# Nanobody mutants against a bacterial GntR family transcriptional regulator

Target sequence: MENFSIDERSGVPIWVQLRNRLVYLIQTGRYQPGDQLPTVHEMAVNLNINYNTVNKVYRSMETSGLIMSKRGRGTFVAENPAFDDEDSLESTIDAMMGDFIRQCEELGMTREEIAGRLQDKISRMG

Starting nanobody, numbered sequentially along the chain: QVQLQESGGGLVQAGGSLRLSCTYSGQGVIILLLGWFRQAPGKERETVATIRRRRGSTQYADAVKGRFTISRDNAKDTVYLEMNSLKPEDTAVYYCASVSLQENGNFTLNWGQGTQVTVSS

The predicted pose of the binder on its target:
Amino acid sequence: MENFSIDERSGVPIWVQLRNRLVYLIQTGRYQPGDQLPTVHEMAVNLNINYNTVNKVYRSMETSGLIMSKRGRGTFVAENPAFDDEDSLESTIDAMMGDFIRQCEELGMTREEIAGRLQDKISRMG
Amino acid sequence: QVQLQESGGGLVQAGGSLRLSCTYSGQGVIILLLGWFRQAPGKERETVATIRRRRGSTQYADAVKGRFTISRDNAKDTVYLEMNSLKPEDTAVYYCASVSLQENGNFTLNWGQGTQVTVSS
């Protein structure tokens, strides 16, 4: 994971940052089909982030067909990775929207109020 | 770095058509989304149309639906905006833009220099 560190101030959730980095490495060929990834533990230690965060990323990428676990042998890039570059964009947008909603709820807004205020803001932009 | 170059702008009469083109290139990035934005005098820049580079799915601003078509030719690294039934309110500088995934996992939005479209009545 050279040239990669987590940016906790970016507003992008840590798990999304890690997922997007790994997608980049696989899609550009820096990780080849059949290559072994660091274990969840190794990745968490190397990046100084929570084990469950890395596990979430690995499970998400496995479900998407980008990586696979081989029992007793570790986690590997899938032999035929099922790419959708746009999953990285979609998941980032969804995560940012979710984080926005949670922050509003912590300030006492209902989801109905959040939706209404967002619609009003959009209508006045321009 | 992503580079974007627009062409095809000009002066056209209301009801007319224009086709804008944008060539794009980028080293060390994955271009995910391409689009056209516009800025009329005294107004903020607004989205016109976007296209997902790989899947080809599109989105349009309400003001241009049914009149404008975005498309791309991945073999030529080019995105197009076909503008039909043009109206004076379509007068603006039109910008090509891209969203790309960078090596560090971050996204970058890049803009071309823009091309003027003027629709006379």

All structures and binding outcomes reported here were computed, and none was measured in an experiment.

## CDR1

What p.Leu33Phe produced, where the target was concerned, was weaker predicted binding. The nanobody's Leu33, in CDR1, had only grazed the target's Leu89, whereas the phenylalanine packed against it. Closer contact between nonpolar side chains is usually helpful, so the contacts did not explain the decline. The starting design remained the parent sequence.

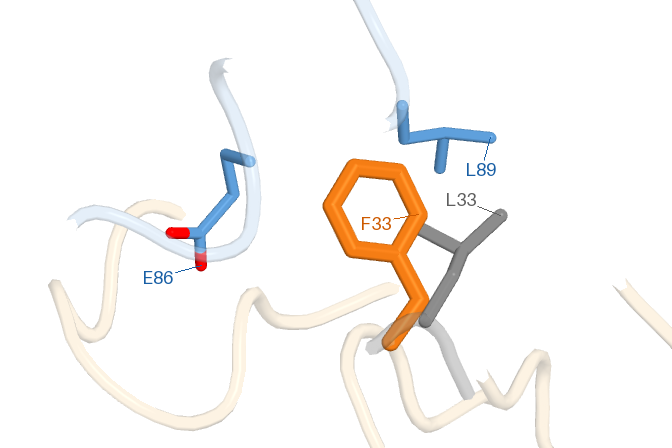
The p.Leu33Phe site beside target Glu86 and Leu89, with the old side chain in gray, the new one in orange and target residues in blue. In every panel, a dashed line is a polar contact in that particular model; a bond that most other predictions lack is treated as absent in the text.

Under the p.Ile30Asp variant, interaction with the target was predicted to be strongly disfavoured. Ile30 of CDR1 had rested on the target's helical residues Tyr24, Gln27 and Thr28, and also touched Asp85. With aspartate in its place, the complex could not be modelled with confidence. A short, charged side chain was probably a poor cover for the tyrosine ring and threonine methyl group, and it may also have been repelled by Asp85. Ile30 was retained.

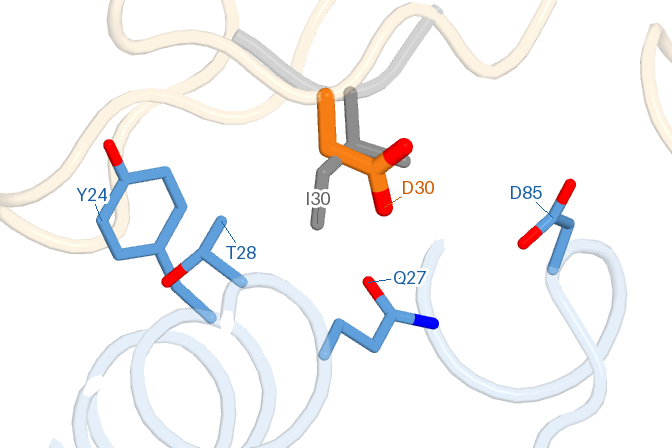
The p.Ile30Asp site with target Tyr24, Gln27, Thr28 and Asp85.

## CDR3 and CDR1 along the target's helices

What was modelled next was p.Leu101Met with p.Asn106Leu, both in CDR3, and the pair appeared to enhance binding. Met101 packed against the target's Asn20 and Tyr24, as leucine had. Asn106 had made no consistent contact, but Leu106 reached the target's Ser10 and Val12, in a loop, and the helical Gln17. The nanobody's framework residue Glu44 also came to touch the target's last residue, Gly126. Added nonpolar contact around Val12 was a plausible source of the gain, although the mutations were not tested separately. Both entered the parent sequence.

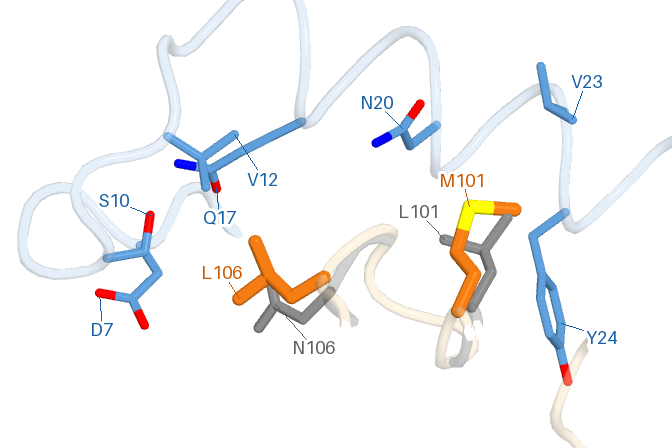
The p.Leu101Met and p.Asn106Leu sites with target residues including Ser10, Val12, Gln17, Asn20 and Tyr24.

The mutant combining p.Ile30Thr in CDR1 with p.Phe107Leu in CDR3 showed greatly diminished predicted binding. In the parent, Ile30 had covered the target's Tyr24, Gln27 and Thr28, while Phe107 lay against its Leu89 and Thr92. The mutant gave no reliable bound structure. Both mutations reduced the nonpolar surface available for packing, but this result could not apportion the loss between them. Neither was kept.

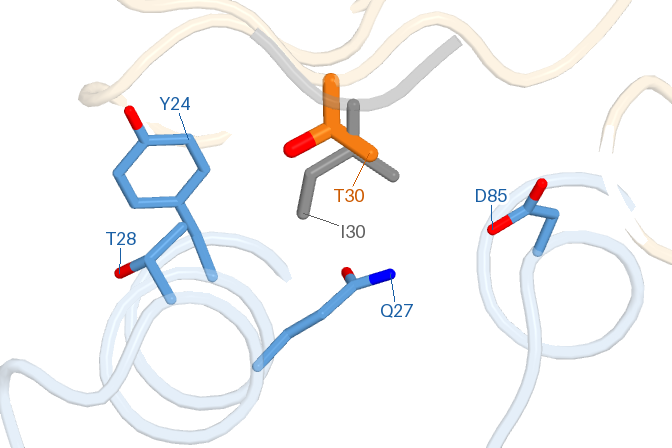
The p.Ile30Thr site in the double mutant, with target Tyr24, Gln27, Thr28 and Asp85.

On its own, p.Ile30Thr produced much weaker predicted binding. Thr30 gave up the isoleucine's packing on the target's Tyr24, Gln27 and Thr28 and merely brushed Asp85. The backbone of the nanobody's nearby Gly28 also lost its hydrogen bond to Tyr24. Threonine is branched like isoleucine but smaller and more polar, which suggested that branching alone could not hold CDR1 against this helix. Because this mutation sufficed for a large loss, the preceding double mutant said little about Leu107. The parent sequence was unchanged.

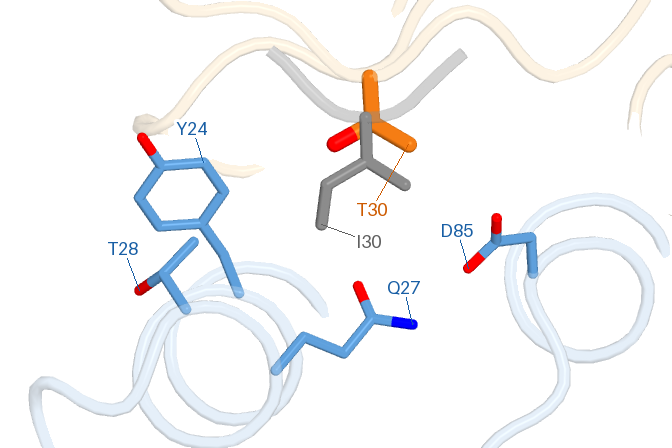
The p.Ile30Thr site in the single mutant, with target Tyr24, Gln27, Thr28 and Asp85.

With p.Leu32Glu in CDR1, interaction with the target was predicted to be favoured. Leu32 had touched the target's Asp85 and Leu89, and the glutamate kept only the contact with Leu89. In CDR2, Arg54 gained a hydrogen bond to the backbone of the target's Glu86. Charge did not account for the improvement, since this stretch of the target was itself acidic. A small rearrangement of the neighbouring loops may have contributed. Glu32 was carried into the parent sequence.

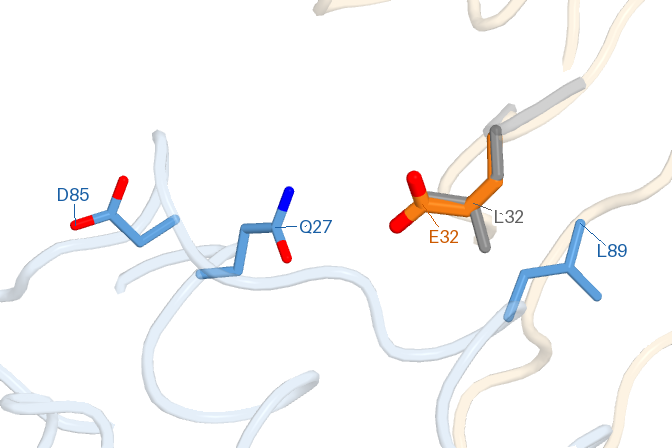
The p.Leu32Glu site with target Gln27, Asp85 and Leu89.

## CDR2 and the acidic stretch

When p.Arg52Lys in CDR2 was modelled together with p.Met101Phe in CDR3, binding appeared to be severely impaired. Lys52 preserved the arginine's salt bridges to the target's Asp87 and Glu90 but not its packing on Leu89. Phe101 touched the target's Asn20, Val23 and Tyr24, as methionine had in the parent, and additionally reached Ser88. The nanobody's Arg54 lost its hydrogen bond to the Glu86 backbone. A rigid ring may have fitted less easily than the flexible methionine, but the largely conserved contacts did not identify a cause. Both mutations were discarded.

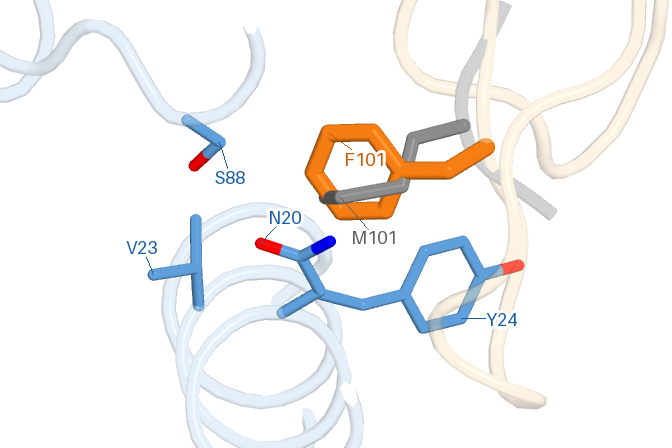
The p.Met101Phe site in the double mutant, with target Asn20, Val23, Tyr24 and Ser88.

In mutant p.Arg52Leu, predicted target binding was essentially preserved. Leucine could not form the salt bridges to the target's Asp87 and Glu90, and it packed against Glu90 instead of Leu89. Meanwhile Arg55, also in CDR2, gained a salt bridge to Glu90 and may have compensated. A positive charge at position 52 therefore seemed dispensable, which cast suspicion on Phe101 in the previous mutant without establishing its role. With no clear gain, the parent sequence kept Arg52.

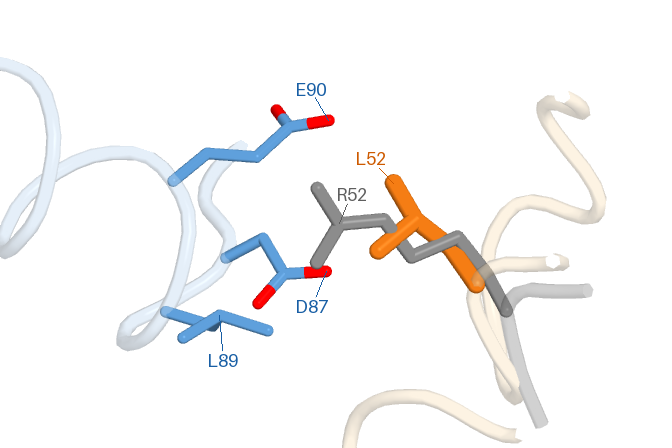
The p.Arg52Leu site with target Asp87, Leu89 and Glu90.

## The Leu89 and Asn20 surfaces

What p.Ile30Gln and p.Phe107Met produced together was far weaker predicted binding. In CDR1, Gln30 still touched the target's Tyr24 but no longer Gln27 or Thr28. In CDR3, Met107 kept the phenylalanine's contacts with the target's Ser88 and Leu89 but lost Thr92. A hydrogen bond from the nanobody's Arg54 to the backbone of the target's Phe83 also disappeared. Packing thus shrank at both sites, and the earlier single mutants at position 30 suggested that glutamine alone might explain the loss. Neither mutation was adopted.

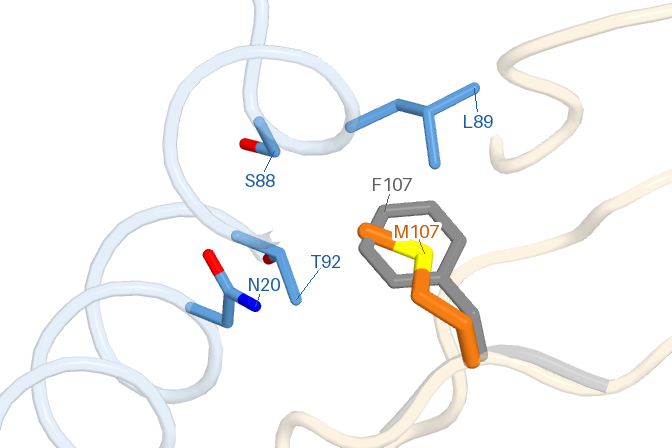
The p.Phe107Met site in the double mutant, with target Asn20, Ser88, Leu89 and Thr92.

Under the variant carrying p.Met101Leu and p.Phe107Arg, interaction was predicted to be heavily disfavoured. These CDR3 positions had packed against the target's Asn20, Val23 and Tyr24 (Met101) and its Ser88, Leu89 and Thr92 (Phe107). No trustworthy arrangement of the complex emerged for the mutant. Leucine had been accommodated at position 101 in the starting design, so the likelier cause was a charged arginine placed against the nonpolar Leu89, although that mutation was not isolated. The parent sequence stood.

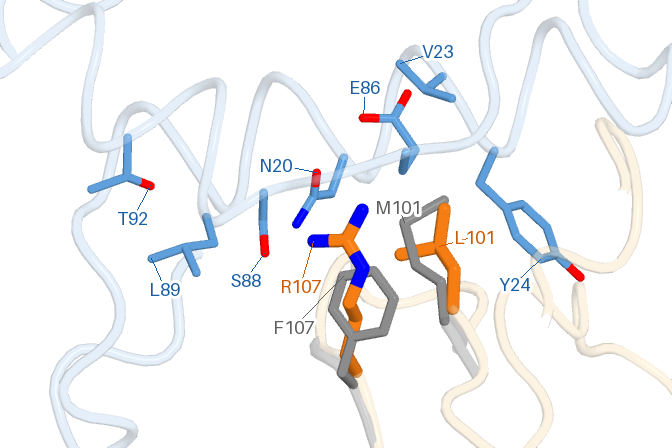
The p.Met101Leu and p.Phe107Arg sites with target residues including Asn20, Val23, Tyr24, Ser88, Leu89 and Thr92.

The mutation p.Gly105Ser was modelled in CDR3, and it appeared to impair binding greatly. Ser105 retained the glycine's backbone hydrogen bond to the target's Asn20 and added packing on Asn20 and Arg21. Elsewhere, however, the nanobody's Arg52 lost its salt bridge to Asp87, and Met101 lost contact with Val23. Glycine permits close approach and backbone angles that other residues resist, so even a small side chain may have shifted the loop and the nanobody with it. Gly105 was retained.

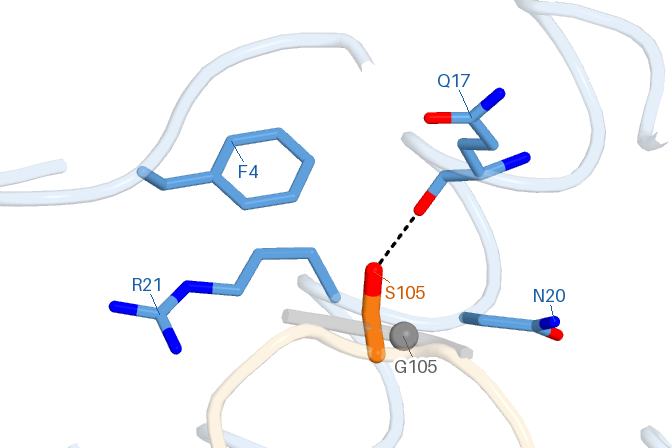
The p.Gly105Ser site with target Phe4, Gln17, Asn20 and Arg21.

## The acidic stretch and the Tyr24 helix

In mutant p.Glu32Tyr, predicted target binding was enhanced. Glu32 of CDR1 had touched only the target's Leu89, whereas tyrosine packed along Asp87, Ser88 and Leu89 and formed a hydrogen bond to Glu86. The nanobody's Met101 lost contact with Val23. Tyrosine probably suited this mixed surface because it offered a broad ring for packing and a hydroxyl group for hydrogen bonding, without adding negative charge. Tyr32 became part of the parent sequence.

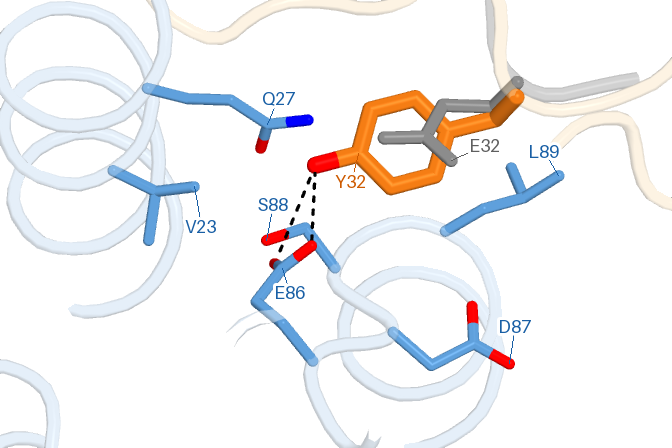
The p.Glu32Tyr site with target residues including Glu86, Asp87, Ser88 and Leu89.

At the same position, p.Tyr32Arg produced weaker predicted binding. Arg32 formed a salt bridge to the target's Asp85, hydrogen bonded to Gln27 and Ser88, and packed against Asp85 and Leu89, but it gave up the tyrosine's contacts with Glu86 and Asp87. The nanobody's Met101 regained Val23, while Arg55 lost a hydrogen bond to the Asp84 backbone. Together with the earlier gain from glutamate, this suggested that fit mattered more at position 32 than opposing the target's charge. The parent sequence kept Tyr32.

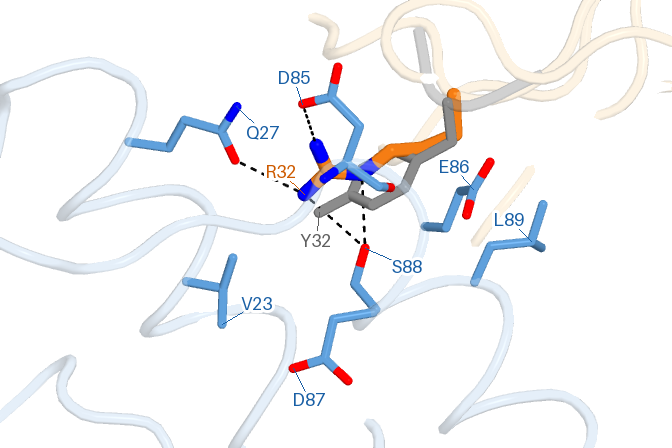
The p.Tyr32Arg site with target residues including Gln27, Asp85, Glu86, Asp87, Ser88 and Leu89.

With p.Ile30His, interaction with the target was predicted to be sharply disfavoured. His30 stayed on the target's Tyr24 but lost Gln27 and Thr28, and a new contact between the nanobody's Leu106 and the target's Asp7 did not make up for it. The flat, polar ring apparently could not reproduce the isoleucine's compact nonpolar fit, in keeping with the other polar replacements at this position. Ile30 remained.

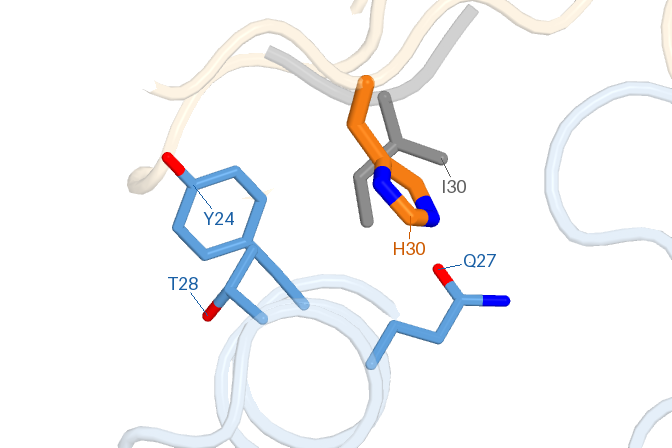
The p.Ile30His site with target Tyr24, Gln27 and Thr28.

What was modelled in CDR3 was p.Glu103Tyr, and it appeared to impair binding. Tyr103 kept the backbone hydrogen bond to the target's Arg21 and the packing on Tyr24, but it could not replace the glutamate's salt bridge to Arg30. The nanobody's Tyr32 gained a hydrogen bond to Ser88, and Arg55 lost one to the Asp84 backbone. Removing a negative charge from beside the target's arginines was the simplest explanation for the decline. Glu103 was retained.

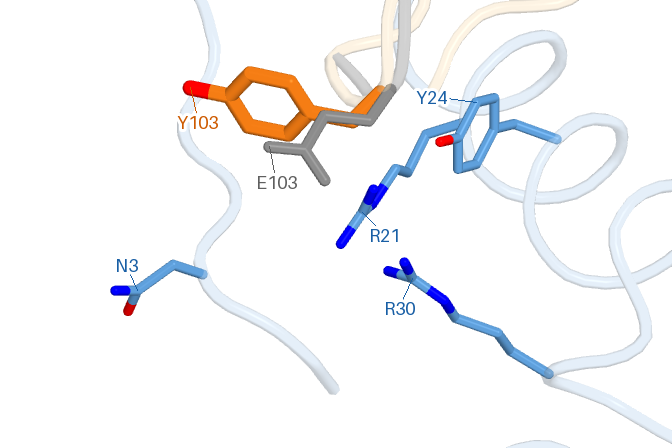
The p.Glu103Tyr site with target Asn3, Arg21, Tyr24 and Arg30.

## The complex and its requirements

The best design carried p.Leu32Tyr, p.Leu101Met and p.Asn106Leu. It was predicted to bind far better than the starting nanobody, and its interface was modelled with confidence.

Final sequence: QVQLQESGGGLVQAGGSLRLSCTYSGQGVIIYLLGWFRQAPGKERETVATIRRRRGSTQYADAVKGRFTISRDNAKDTVYLEMNSLKPEDTAVYYCASVSMQENGLFTLNWGQGTQVTVSS

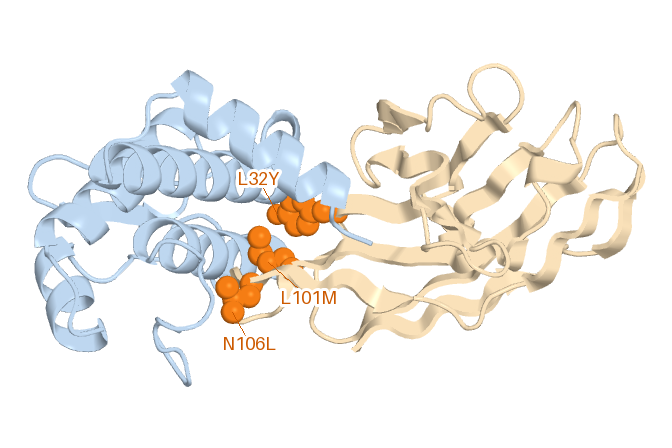
The final complex, with the target in pale blue, the nanobody in pale orange and the side chains that differ from the start as orange spheres.

Along the target's Tyr24 helix, the predictions favoured a branched, nonpolar isoleucine at nanobody position 30, covering Tyr24, Gln27 and Thr28. In CDR3 they favoured glycine at 105, with its backbone bonded to Asn20, and an acidic residue at 103, facing Arg30. They also favoured the pairing of Met101, against Asn20 and Tyr24, with Leu106, against Ser10, Val12 and Gln17.

Around the target's Leu89, the predictions favoured tyrosine at nanobody position 32 and leucine over phenylalanine at 33. Phe107 was best left in place against Ser88, Leu89 and Thr92, although it was never varied alone. Arg52 and Arg55 of CDR2 paired with the acidic stretch, but leucine served about as well at 52.

The changes to avoid, according to the predictions, were polar or charged residues at position 30, even a small side chain at 105, and loss of the acid at 103. Extra contacts or a complementary charge did not ensure better predicted binding, particularly when they came at the expense of existing interactions.